# Reading a minibinder's interface with the toxin RelE

The target, the bacterial addiction module toxin RelE: MQRQWKVLLYETEAHECPVRSFLAKLDNREHAKTAAWIALLKEHGINLHRPFADLLEEGIHELRMKITGDQIRILYFFCYRDYIILTHSFLKTTDKVPGKEITRAKHYRADFLRRYGENSIRRLGNDII

The starting minibinder, 63 residues long: MSPELAKRLEEILMKMFTAASDMEDAIKALGGDHEEDGREILRLLEEILDSAEYMLYIIYLSE

Structure prediction before any mutation:
Amino acid sequence: MQRQWKVLLYETEAHECPVRSFLAKLDNREHAKTAAWIALLKEHGINLHRPFADLLEEGIHELRMKITGDQIRILYFFCYRDYIILTHSFLKTTDKVPGKEITRAKHYRADFLRRYGENSIRRLGNDII
Amino acid sequence: MSPELAKRLEEILMKMFTAASDMEDAIKALGGDHEEDGREILRLLEEILDSAEYMLYIIYLSE
């Protein structure tokens, strides 16, 4: 049966949240659309495929959305069986996701997994959307 | 709205997004993005998708 996915936003040790910072720059309509895309990801998890999402490389995935003609990406990864961790968002201005964004997501993943093991992640709560 | 209706509308909207993506791919694969008519259709597709995204938000907000 379908897995119940838990979506979390990555935070640095200083409690800075790249996704939340990105969302704060959006107007109400754009924020609403982004929330809907994140809800779609939560509903489908690993079963969300093109054109909505795609695997980039080495477990780093992209959520593919348009907001006012712009192509916005949220990068994310799966961990601990049923978690989806959103690392950061950016505006895609080229045909391909820049390698620096993938490298950034891998860095955030390493930091997240270093700080949270499978048992300790439960203290973060299930959803922040 | 009812959860059953919301689920059905979500499914239909996902099909709309897939069809629009296929149209964009076809236009670009056949060089239509270098023609004024093709570019206009691409622009109209973006308007349709923008509205569909907001409809998806309305569906999820009702839950």

The site on RelE has a hydrophobic patch made of Ala36, Trp37, Ala39 and Leu40 on a helix and Pro51 and Phe52 in a loop. Around it lie Glu43, His44 and the positively charged Arg29, Lys33 and Lys66. The binder meets this surface with two helices.

Each candidate is made from the working design, the best so far, and compared with it. All structures and changes in binding here are computed rather than measured.

## Phenylalanine 17 to tyrosine

Is this variant worth synthesizing for tighter binding?

Prediction: Yes, likely worth it. On helix 1, Phe17 rests against target Trp37 and Phe52. Tyrosine keeps both and also reaches Pro51, and that wider coverage may outweigh the salt bridges that binder Asp50 loses. Tyr17 is carried forward.

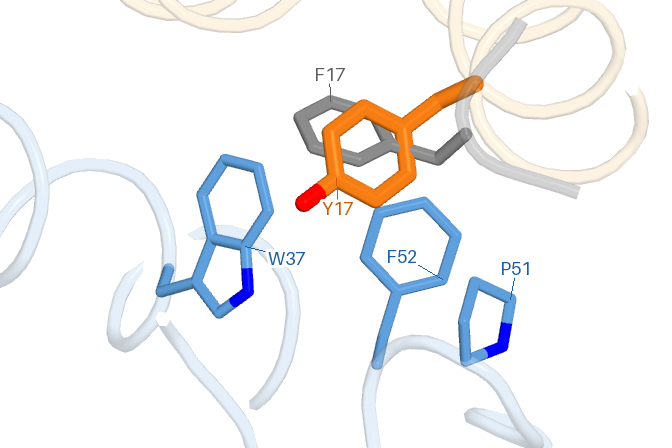
Phenylalanine 17 to tyrosine, with the old side chain gray, the new one orange, and target Trp37, Pro51 and Phe52 blue. In every panel, a dashed line is a polar contact in that particular model; the text follows the consensus of the predictions, so the two can differ.

## Glutamate 53 to methionine

Does this substitution favor or disfavor binding?

Prediction: It favors binding. Glu53, on helix 2, pairs with target Lys33 but also lies against Trp37. Methionine keeps the ring contact without placing a charge beside it, probably a better match, while binder Asp50 takes over the salt bridge. Met53 joins the working design.

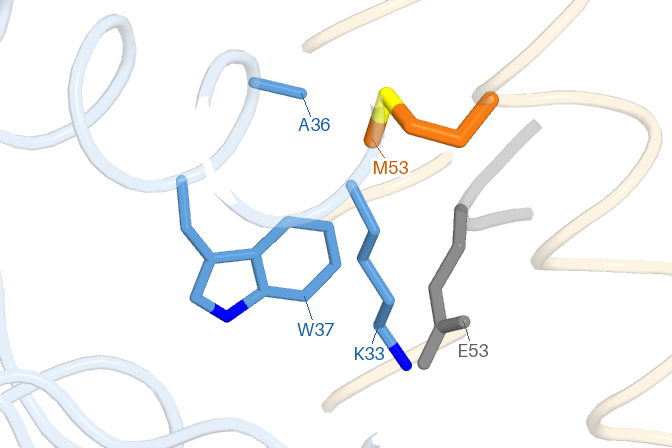
Glutamate 53 to methionine, with target Lys33, Ala36 and Trp37.

## Leucine 61 to glutamate

Is it correct to say that this variant outperforms the working design?

Prediction: No, it underperforms. Neither side chain, near the end of helix 2, makes lasting contact with RelE, so the contacts leave the loss unexplained. The working design is unchanged.

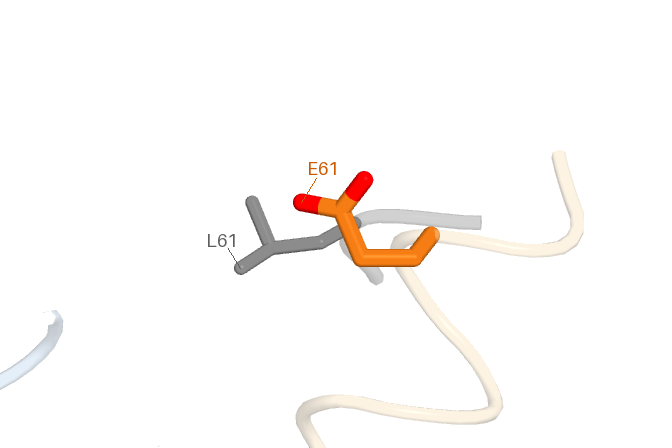
Leucine 61 to glutamate, with the old binder overlaid on the new pose and no target residue near enough to draw.

## Leucine 49 to methionine

Would this candidate be worth making for tighter binding?

Prediction: Yes, probably. Leu49, on helix 2, has no consistent partner, whereas methionine lies against target Lys66. Its longer, flexible chain plausibly reaches the lysine's hydrocarbon stem. We keep Met49.

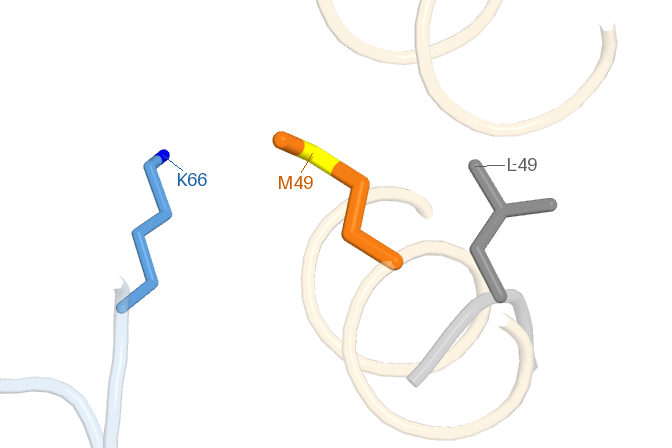
Leucine 49 to methionine beside target Lys66, with the old binder overlaid on the new pose.

## Tyrosine 57 to glycine and leucine 61 to glutamate

Does this pair help or hinder binding?

Prediction: It helps. Tyr57, on helix 2, leans on target Ala32; glycine only grazes Ala36, and position 61 still has no partner. Binder Met53 gains target Phe52, and binder Tyr60 gains target Leu40, so removing the ring may let the helix settle. Glu61 alone fares worse on an earlier background, which points to glycine without isolating it. Both are carried forward.

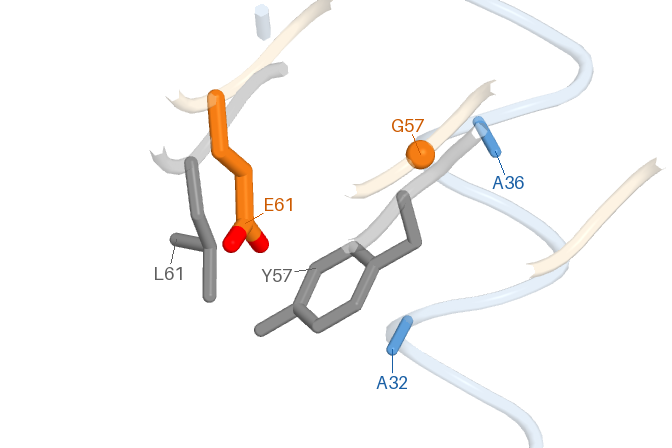
Tyrosine 57 to glycine and leucine 61 to glutamate, with target Ala32 and Ala36.

## Tyrosine 17 to isoleucine

Can we say that isoleucine beats the working design?

Prediction: No, it falls behind. Tyrosine spans target Trp37, Pro51 and Phe52, but isoleucine holds only Phe52. A short, branched chain apparently cannot replace the broad ring. Tyr17 stays.

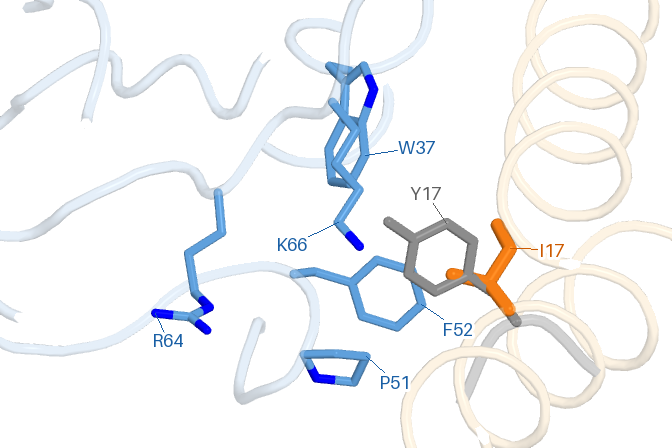
Tyrosine 17 to isoleucine, near target Trp37, Pro51 and Phe52.

## Glutamate 46 to tyrosine

If we want tighter binding, should we synthesize this one?

Prediction: No, it probably binds far worse. Glu46, on helix 2, forms a salt bridge with target Lys66. Tyrosine still touches the lysine but offers no opposite charge, a likely reason for the drop. We retain Glu46.

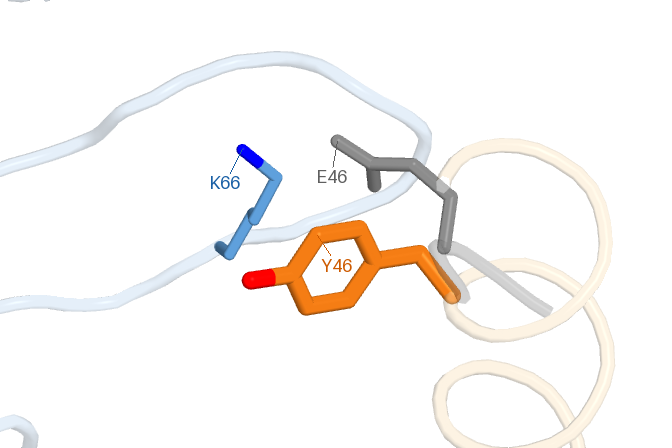
Glutamate 46 to tyrosine, with target Lys66.

## Glutamate 46 to glutamine and tyrosine 60 to arginine

Do these substitutions together favor or disfavor binding?

Prediction: They disfavor it. Gln46 lets go of target Lys66. Late in helix 2, Arg60 keeps target Ala39 and forms a salt bridge with Glu43, but gives up tyrosine's contact with Leu40. Either loss could matter, and neither substitution is kept.

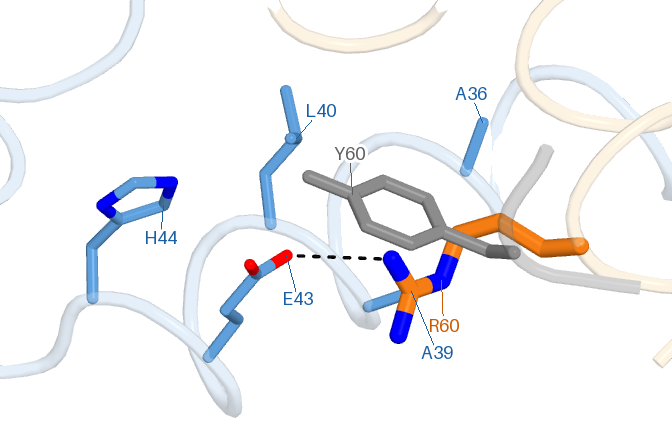
Tyrosine 60 to arginine, near target Ala39, Leu40 and Glu43.

## Aspartate 50 to glutamate

Is it fair to say that the longer acid outperforms the working design?

Prediction: No, it underperforms by a wide margin. Asp50, on helix 2, pairs with both target Arg29 and Lys33. Glutamate loses Arg29 and hydrogen-bonds to the backbone of target Thr68 and Gly69, while binder Glu24 loses its bridge to target Lys66. With charge unchanged, length seems to matter. Asp50 stays.

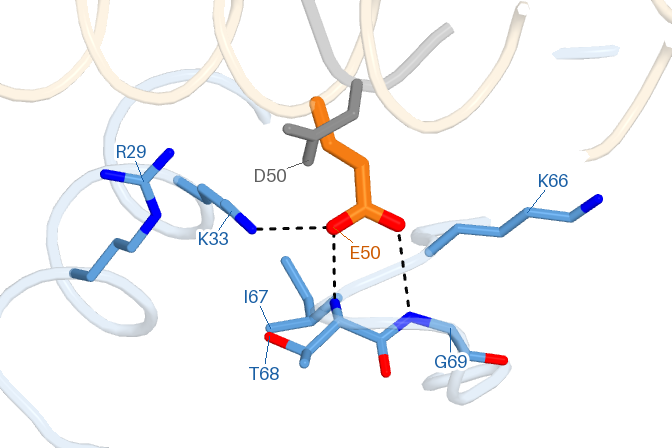
Aspartate 50 to glutamate, near target Arg29, Lys33, Thr68 and Gly69.

## Threonine 18 to leucine

Does this candidate merit synthesis as a tighter binder?

Prediction: No, it probably binds much worse. Thr18, on helix 1, touches target Pro51, and leucine adds Phe52. However, binder Tyr17 loses Pro51 and binder Glu24 loses target Lys66, suggesting that the extra bulk displaces its neighbors. We keep Thr18.

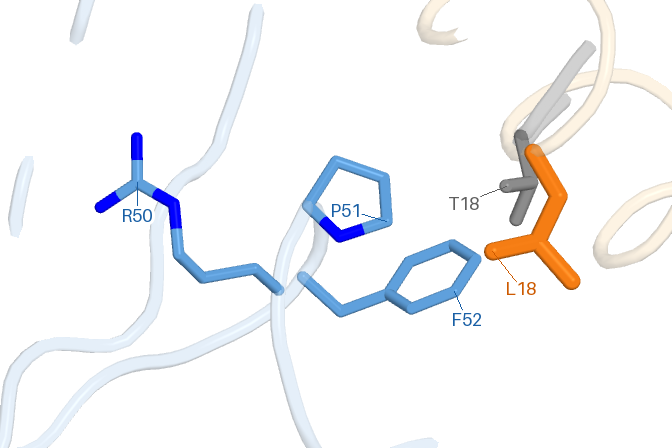
Threonine 18 to leucine, with target Arg50, Pro51 and Phe52.

## Methionine 53 to arginine

Does arginine here work for or against binding?

Prediction: Strongly against. Methionine nestles among target Ala36, Trp37 and Phe52. Arginine keeps Trp37 and hydrogen-bonds to the Lys66 backbone, but lies against Lys33. Trading hydrophobic contact for a positive charge beside a lysine is probably costly. Met53 remains.

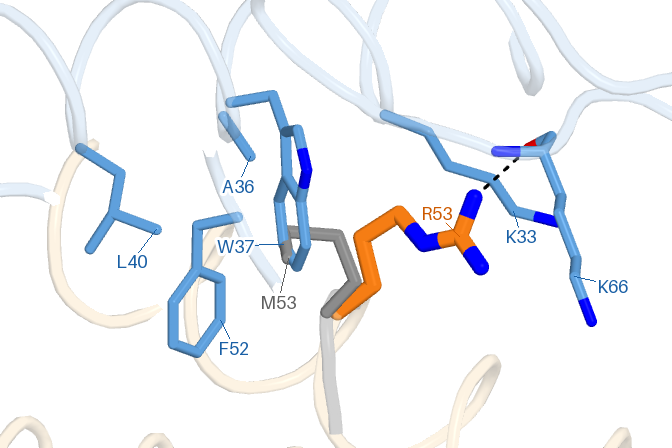
Methionine 53 to arginine, near target Lys33, Ala36, Trp37, Phe52 and Lys66.

## Glutamate 46 to threonine

Is it correct that this variant surpasses the working design?

Prediction: No, it falls far short. Short, neutral threonine only brushes target Lys66, and binder Tyr17 and Thr18 both lose target Pro51. As with tyrosine, the missing salt bridge is a plausible cause. Glu46 stays.

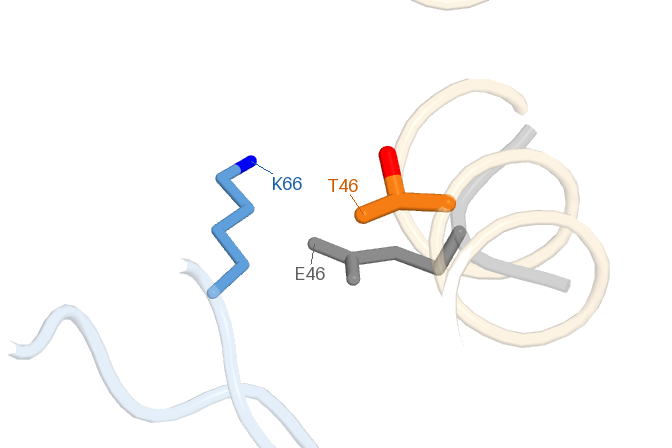
Glutamate 46 to threonine, with target Lys66.

## Tyrosine 17 to histidine

Is this variant worth making in pursuit of affinity?

Prediction: No, it probably binds far worse. Histidine keeps target Trp37 and Phe52 but misses Pro51. Its smaller, more polar ring may suit the patch poorly, though the contacts do not explain why it fares worse than isoleucine. Tyr17 remains.

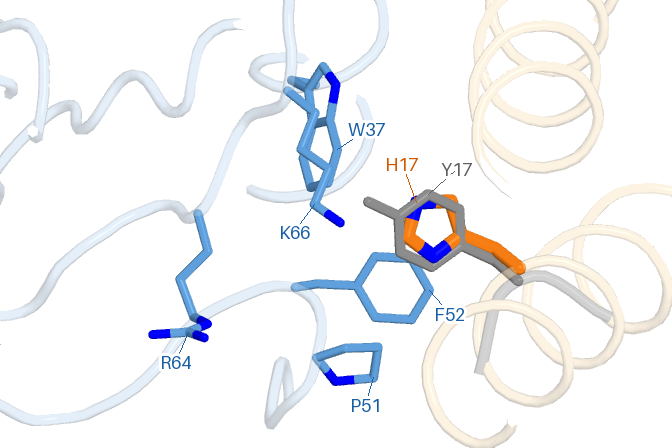
Tyrosine 17 to histidine, near target Trp37, Pro51 and Phe52.

## Methionine 53 to leucine and tyrosine 60 to tryptophan

Does this combination favor or disfavor binding?

Prediction: It strongly disfavors binding. Leu53 keeps target Trp37 but loses Ala36 and Phe52, while Trp60 exchanges target Glu43 for Ala36. Both are hydrophobic, so shape may be the trouble, but we cannot blame either alone. Neither is adopted.

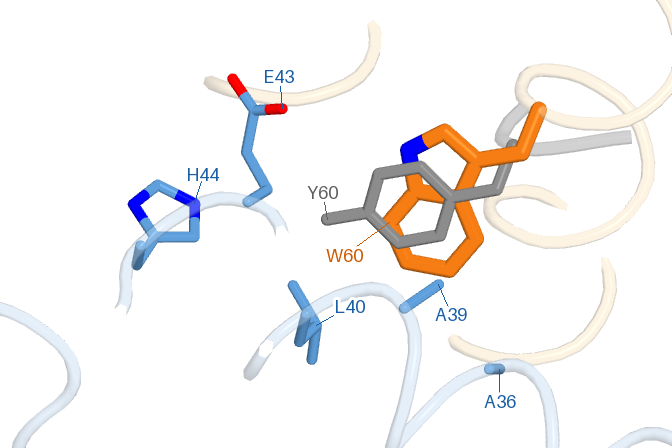
Tyrosine 60 to tryptophan, near target Ala36, Ala39, Leu40 and Glu43.

## Glutamate 10 to lysine and tyrosine 54 to leucine

Can we say that this pair outperforms the working design?

Prediction: Yes, it does. On helix 1, Glu10 hydrogen-bonds to target His44 but sits near the like-charged Glu43; lysine forms a salt bridge with Glu43 instead. On helix 2, Leu54 keeps tyrosine's contact with target Arg29 and adds Lys33. Charge matching and packing may both contribute, and both substitutions are carried forward.

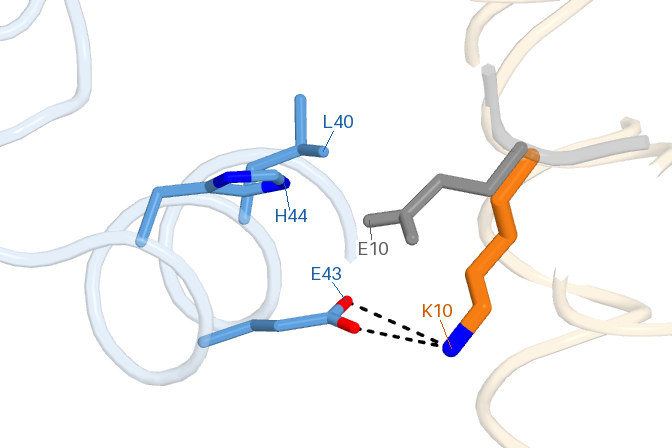
Glutamate 10 to lysine, with target Leu40, Glu43 and His44.

## Glutamate 46 to aspartate and methionine 53 to isoleucine

Is this candidate worth synthesizing for tighter binding?

Prediction: Probably not; binding looks unchanged. Asp46 preserves the salt bridge to target Lys66. Ile53 keeps target Trp37 while trading Ala36 and Leu40 for Lys33. Each may preserve enough of the old chemistry, or their effects may cancel. The working design stands.

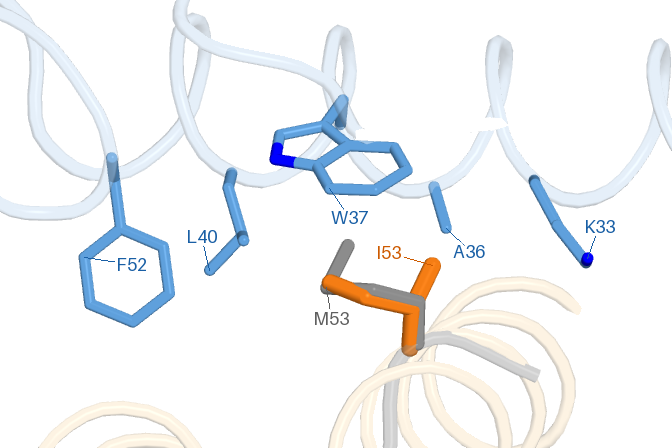
Methionine 53 to isoleucine, near target Lys33, Ala36, Trp37 and Leu40.

## Methionine 49 to glutamine

Does glutamine here help or hinder binding?

Prediction: It does neither. Like methionine, it lies along target Lys66, and it adds a hydrogen bond to that residue. Binder Glu46 loses its bridge to the same lysine, so one polar interaction may replace another. Met49 stays.

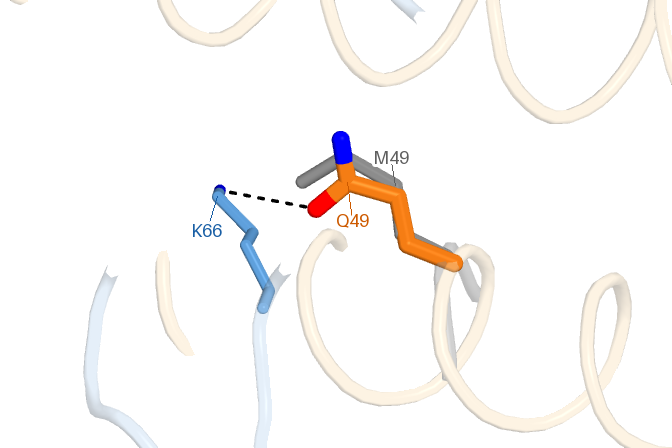
Methionine 49 to glutamine, with target Lys66.

## The resulting design and what RelE asks of a binder

The best design overall carries Lys10, Tyr17, Met49, Met53, Leu54, Gly57 and Glu61. It is predicted to bind far better than the start, with a confidently modelled interface.

Its sequence: MSPELAKRLKEILMKMYTAASDMEDAIKALGGDHEEDGREILRLLEEIMDSAMLMLGIIYESE

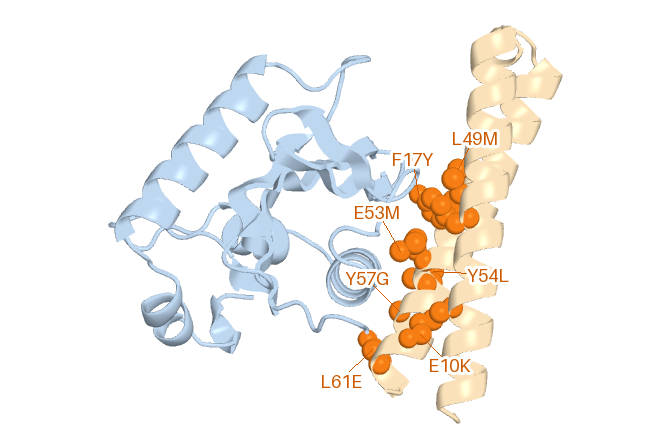
The final complex, with RelE pale blue, the binder pale orange, and side chains that differ from the start as orange spheres.

Over the hydrophobic patch, the predictions favor tyrosine at binder position 17, spanning target Trp37, Pro51 and Phe52, and a nonpolar chain such as methionine at 53, against Trp37. Binder Met14 and Ser21, neither varied, complete this surface with the compact Thr18 and with Tyr60.

Around the rim, they favor complementary charge: a short acid at binder position 50 for target Arg29 and Lys33, and acids at 24 and 46 for target Lys66, supported by methionine or glutamine at 49. Binder Lys10, facing target Glu43, is favored together with Leu54, as is Gly57 together with Glu61.

They disfavor charge at binder position 53, smaller side chains at 17, leucine's bulk at 18, a longer acid at 50, and neutral replacements at 46.